Engineer: The target is elongation factor P from a Candidatus Saccharibacteria bacterium, and the site is a patch of its strands with an adjoining loop. The binder is a helical minibinder of 70 residues.

Target sequence: MYNPTDLRKDTLIDLDGKPYKVIEYAQKQMGRGGSIVNTKLKNMINGSVVDKTFRNDARISPADISRQKVQYLYSSGDTLSLMDTESYETIDLPLSTDENIPKYILEGGEIDALMFDDKIIGFEWPKNVFLKVTQAPGGDKGNSTSSSTKEVELETGIKVQAPQFIKVGDSLKVDTRTGAYLERAK

Starting binder: MTIEELLKKLKSMGGNKEAKRFLKIFQILYRIFQKKMKRRGDSKEKREKFYKRMKKFLERMIERAEKEAQ

Computed backbone of the complex, before any changes:
């Protein structure tokens, strides 16, 4: 059981039998000895965002979330195809469940799925991933600006701004939250 | 068709980008499966389950690769 002041960004809670993730929170002192916590909560089943205010005496249940390793197979149309690493069953989800999977996870790669009531409701993302450069302009092909970066394409098809010394074949560390280049791997 | 026959069919489609992509995915899945069998102990049930699922996966991938060539 959580008190409202225990809530943090990304905390998973159970409201009325449904899993919500705290997206934002703010504590506000309301006169003598009173306080409230204003939150924005994402419903992890349908993706909707709601505002919820908790009084300081509220008791909040943690969501009963488990984690299951799955392998990303491929995406096709609006379908995301995964494989359970233990049963080898194929799991087809709407691509809208997480459109970032094909951008940052290689086909055949593993990721932890978040489970609620035996259903996948989302994924636990690593902070960064390593992706190889498949296309890059030559160093003398930079535009006329004084930019120290250039656009390169990575093996998943995404494009990032990277230093001029990056070449095809390099492995880049990429932030999975922002999509930004972080560093070249060795 | 057996898994070996399905793999030969995918390999024979070497000019097809999707067939190459799917063959690579299968190779990754197979390598991971072999490591699990080595670490957790080999099981006839787990091998049969894996091969049954992989056969269906390969059949679906061949069908998709053939449609993309149309």
């Amino acid at each position: 059981m959580y008190n409202p002041t225990d809530l943090r960004k990304d905390t998973l809670i159970d409201l009325d039998g449904k899993p919500y993730k705290v997206i934002e929170y703010a504590q506000k002192q309301m006169g003598r000895g009173g306080s409230i916590v204003n939150t924005k909560l994402k419903n992890m089943i349908n993706g909707s965002v709601v505002d919820k205010t908790f009084r300081n005496d509220a008791r909040i249940s943690p969501a009963d979330i488990s984690r299951q390793k799955v392998q990303y197979l491929y995406s096709s149309g609006d379908t995301l195809s995964l494989m359970d690493t233990e049963s080898y069953e194929t799991i087809d989800l709407p691509l809208s469940t997480d459109e970032n999977i094909p951008k940052y996870i290689l086909e055949g790669g593993e990721i932890d799925a978040l489970m609620f009531d035996d259903k996948i409701i989302g994924f636990e993302w690593p902070k960064n991933v390593f992706l190889k450069v498949t296309q890059a302009p030559g160093g003398d092909k930079g535009n006329s600006t004084s930019s120290s970066t250039k656009e390169v394409e990575l093996e998943t098809g995404i494009k990032v701004q990277a230093p001029q010394f990056i070449k095809v074949g390099d492995s880049l560390k990429v932030d999975t939250r922002t999509g930004a280049y972080l560093e070249r791997a060795k | 068709m057996t898994i070996e026959e399905l793999l030969k069919k995918l390999k024979s489609m070497g000019g097809n980008k999707e067939a190459k992509r799917f063959l690579k995915i299968f190779q990754i899945l197979y390598r991971i499966f072999q490591k699990k069998m080595k670490r957790r102990g080999d099981s006839k049930e787990k091998r049969e389950k894996f091969y049954k699922r992989m056969k269906k996966f390969l059949e679906r991938m061949i069908e998709r690769a053939e449609k993309e060539a149309q």

How do they meet?

Analyst: All structures and outcomes here are computational predictions, not measurements. The binder's second and third helices lie across target L73, Y74, M83 and Y88. Around that hydrophobic patch, binder R21, R40 and R53 form salt bridges with target E107, E86 and E89, respectively.

Engineer: What does L29V do in the binder's second helix?

Analyst: Predicted affinity increases, so this variant becomes the incumbent, the design that further changes build on. Leucine touches target Q71, L73 and M83, while valine reaches only M83. However, binder I32 now meets target Q71, and binder F57 meets target Y74, suggesting that a smaller side chain lets its neighbours settle.

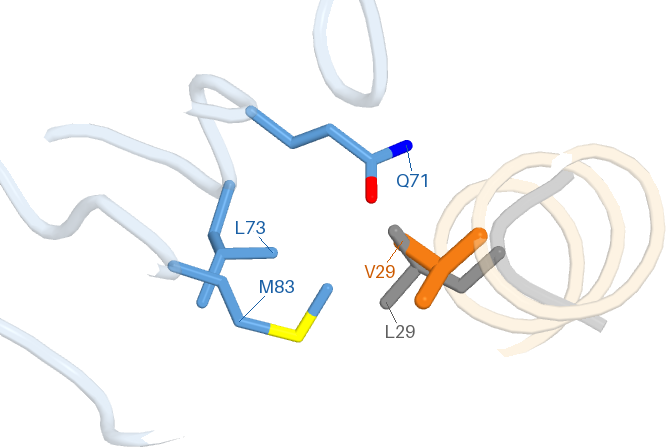
L29V beside target Q71, L73 and M83, with the old side chain gray, the new one orange and target residues blue. In every panel, a dashed line is a polar contact in that particular model; the text goes by what most predictions agree on, which may be fewer bonds.

Engineer: And I32D/F50V?

Analyst: Predicted affinity is much higher, and both changes carry forward. Aspartate replaces isoleucine's packing against target Q71 and E110 with a hydrogen bond to Q71, though it sits near E110's like charge. Valine, in the third helix, keeps phenylalanine's contact with target Y88. Binder F22 and I25 also gain target Y74, while some other contacts lapse. Neither change can be credited alone.

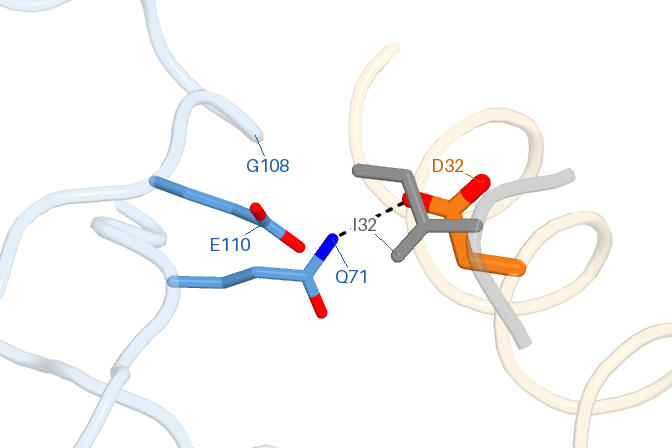
I32D with target Q71, G108 and E110.

Engineer: What about R53E in the third helix?

Analyst: It underperforms the incumbent in silico. Glutamate still lies against target Y88 and E89, but loses arginine's salt bridge to E89 and hydrogen bond to the target's S87 backbone. Putting two negative charges together probably adds to the cost.

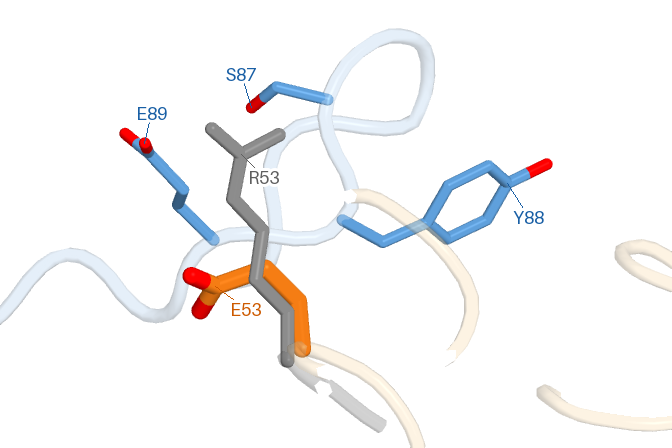
R53E with target S87, Y88 and E89.

Engineer: How does F33Y/R53K fare?

Analyst: Predicted affinity is lower, so the incumbent stays. Tyrosine rests on target Y88 as phenylalanine does, and lysine keeps arginine's interactions with target S87, Y88 and E89. The contacts don't explain the drop.

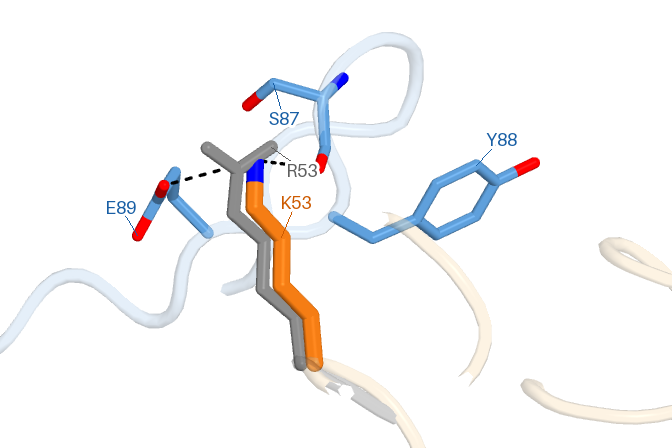
R53K beside target S87, Y88 and E89.

Engineer: And R21K/R60Y?

Analyst: The pair is predicted to be very damaging. Lysine keeps the salt bridge to target E107 but loses the hydrogen bond to the target's S75 backbone. Binder R60 hydrogen-bonds to target Y74 and pairs with target D92, whereas tyrosine only grazes Y74. Lost polar contacts at either position could be responsible.

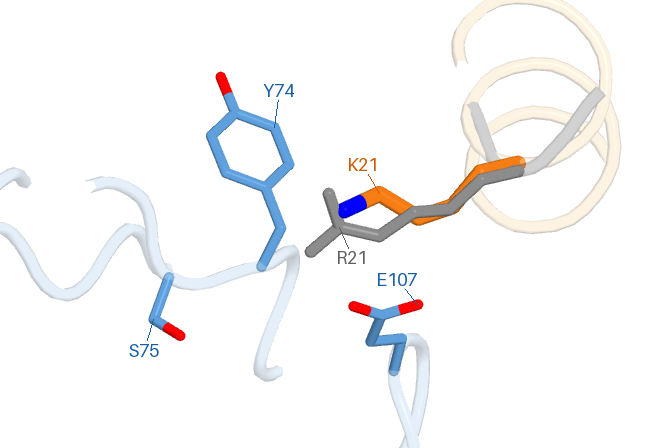
R21K with target Y74, S75 and E107.

Engineer: What happens with R53K/F57L?

Analyst: This variant outperforms the incumbent in silico and replaces it. Lysine preserves arginine's contacts, while leucine keeps target L73 and releases M83. Binder V29 now touches target Q71 and M83, and binder R60 adds a hydrogen bond to target S81. Less bulk at 57 may allow a closer fit, though that change is not isolated.

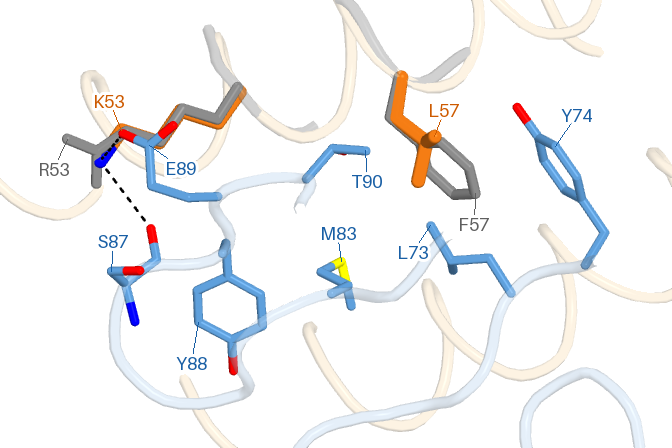
R53K/F57L with target L73, Y74, M83, S87, Y88, E89 and T90.

Engineer: What does E63R do?

Analyst: Predicted affinity is essentially unchanged, and the change is not kept. Neither side chain at this third-helix position makes lasting contact with the target, which is probably why reversing the charge matters so little.

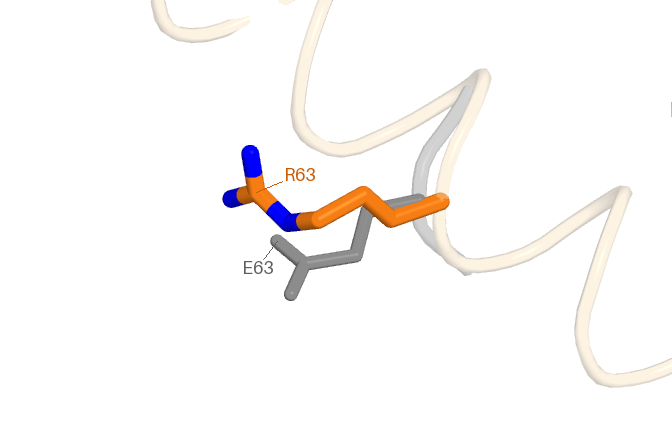
E63R, with no target residue near enough to draw.

Engineer: And E18L/M54F?

Analyst: Predicted affinity decreases sharply. Binder position 18 has no stable target contact either way. Methionine at 54 touches target M83 and Y88, but phenylalanine here keeps only Y88. Binder D32 switches its hydrogen bond from target Q71 to Y88, and binder I25 loses target Y74. The interface seems to shift, but either change could be the cause.

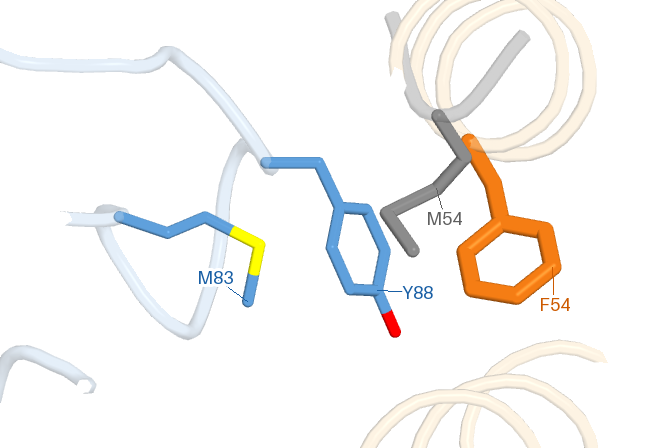
M54F with target M83 and Y88.

Engineer: How about F33Y/R64M?

Analyst: It is predicted to be tolerated, with no gain, so the incumbent stands. Tyrosine maintains the contact with target Y88. Methionine still leans on target Y74 without arginine's hydrogen bond, and binder R60 loses its bond to target S81. Those bonds appear dispensable here.

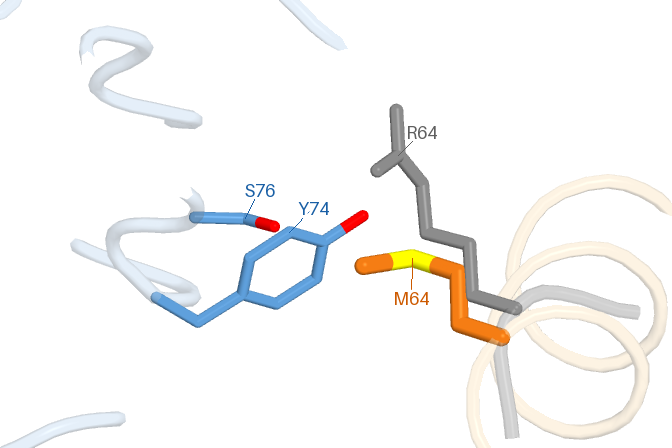
R64M with target Y74 and S76.

Engineer: What about M54F alone?

Analyst: It is level with the incumbent in silico and is not adopted. Phenylalanine now touches both target M83 and Y88, as methionine does. The earlier loss therefore seems to involve E18L, alone or in combination, despite its lack of steady target contact.

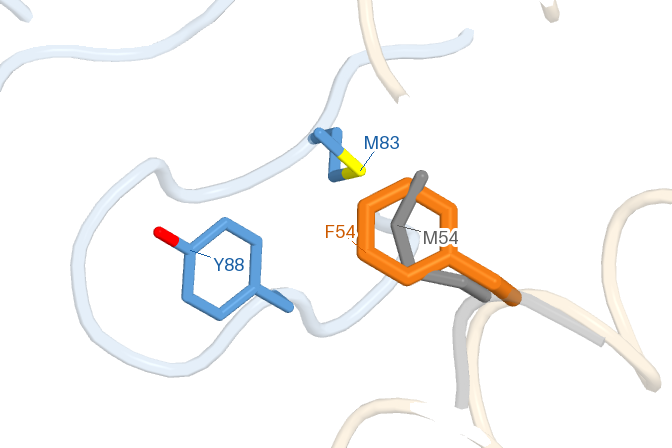
M54F beside target M83 and Y88.

Engineer: And F33Y alone?

Analyst: Predicted affinity holds steady, and phenylalanine stays. Either ring sits against target Y88, so the added hydroxyl seems to offer nothing in this background.

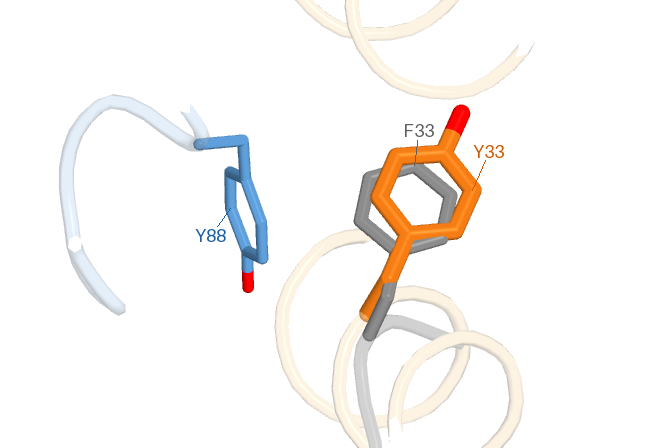
F33Y with target Y88.

Engineer: What comes of R21L/R60E?

Analyst: Predicted affinity is far lower. Leucine touches target E107 but cannot supply arginine's salt bridge or its hydrogen bond to the target's S75 backbone. Glutamate at 60 gives up target Y74, S81 and D92, and may be repelled by that aspartate. As with R21K/R60Y, at least one of these arginines appears important.

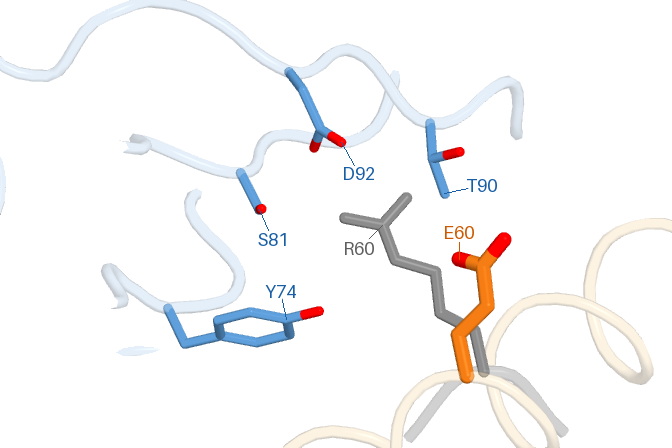
R60E with target Y74, S81, T90 and D92.

Engineer: How does V29Y do?

Analyst: It underperforms badly in silico. Tyrosine adds target L73 and G108 to valine's contacts with Q71 and M83, but its neighbours pay. Binder I25 loses target Y74, binder I28 loses target G108, and binder D32 loses its bond to target Q71. The large ring probably crowds the second helix out of place.

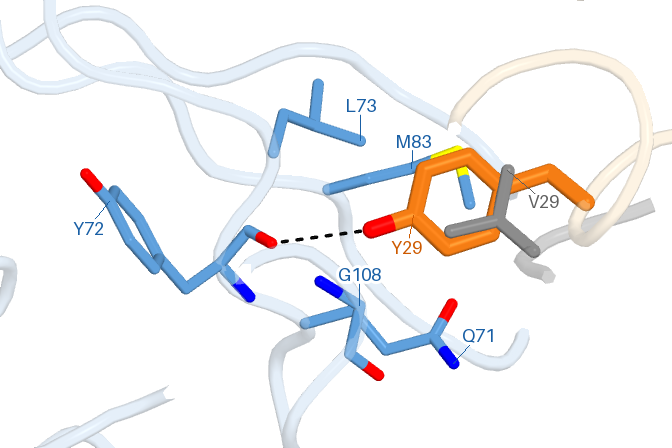
V29Y with target Q71, Y72, L73, M83 and G108.

Engineer: And L57F/R64Q?

Analyst: Predicted affinity decreases steeply. Phenylalanine keeps target L73 and regains M83, while binder V29 loses target Q71 and M83. Glutamine only brushes target Y74 and S76, where arginine both lies against Y74 and bonds to it. Binder M61 also loses that tyrosine. Crowding near M83 and poorer coverage of Y74 are both plausible causes.

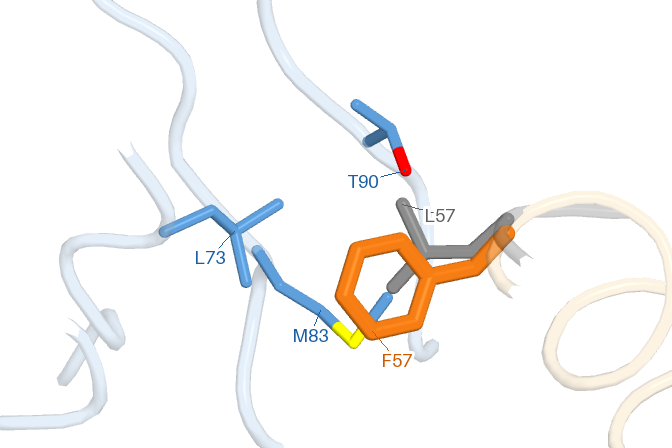
L57F with target L73, M83 and T90.

Engineer: What about I25N/R60H?

Analyst: The combination is predicted to be severely damaging. Its placement on the target is too uncertain to describe new contacts. In the incumbent, I25 covers target L73, Y74 and E107, and R60 bonds to target Y74, S81 and D92. Polar asparagine and shorter, mostly neutral histidine are probably poor substitutes in those roles.

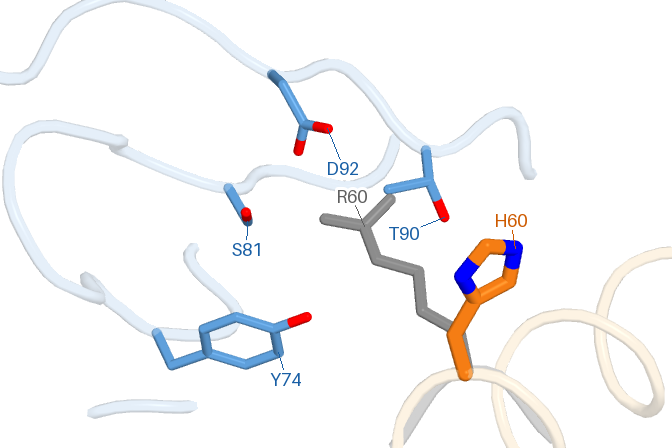
R60H, laid onto the earlier design's pose, with target Y74, S81, T90 and D92.

Engineer: And V29R?

Analyst: Predicted affinity is much lower. Arginine keeps valine's contacts and adds a hydrogen bond to target Q71 and a salt bridge to target E110. Yet binder I25 leaves target L73 and Y74, and binder R21 loses the target's S75 backbone. Leucine, tyrosine and arginine all trail valine, suggesting that small size matters more here than extra contacts.

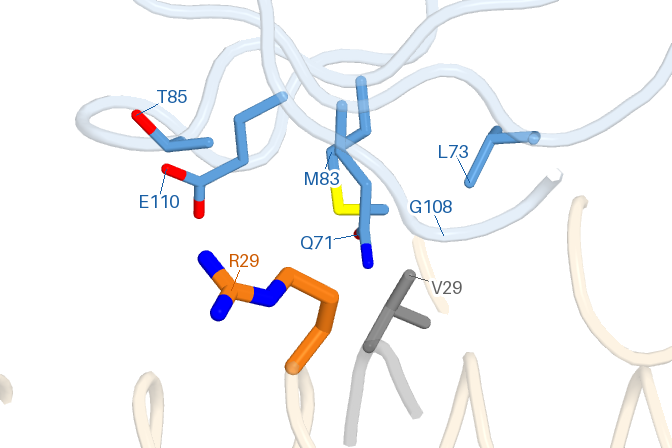
V29R with target Q71, L73, M83, T85, G108 and E110.

Engineer: Which design is best overall?

Analyst: The incumbent carrying L29V/I32D/F50V/R53K/F57L. Its predicted affinity is far higher than the starting binder's, and its interface is modelled with confidence.

Final binder: MTIEELLKKLKSMGGNKEAKRFLKIFQIVYRDFQKKMKRRGDSKEKREKVYKKMKKLLERMIERAEKEAQ

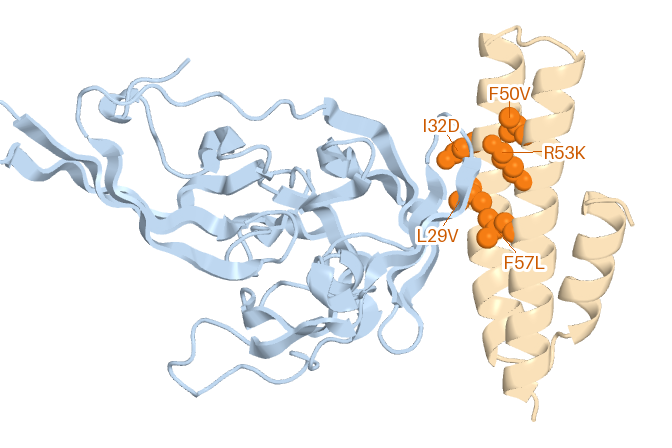
The final complex, with the target pale blue, the binder pale orange and side chains that differ from the start as orange spheres.

Engineer: What does this target want from a binder?

Analyst: The predictions favor a hydrophobic centre of moderate bulk. Binder I25, V29, M54 and L57 cover target L73 and M83, with the clearest evidence for a small side chain at 29. Binder F22, M61 and R64 meet target Y74, while binder F33, M37 and V50 surround target Y88. Phenylalanine at binder position 54 and tyrosine at 33 are each tolerated.

At the rim, they favor positive side chains facing the target's acids: R21 toward E107, K36 and R40 toward E86, lysine or arginine at 53 toward E89, and R60 toward D92. Binder D32 supplies a hydrogen bond to target Q71. Several of these roles rest only on modelled contacts or paired changes.

They argue against bulk at binder position 29, a negative charge at 53, and replacing R21 and R60 together. A new contact is unlikely to help if it pulls neighbouring residues off the hydrophobic patch.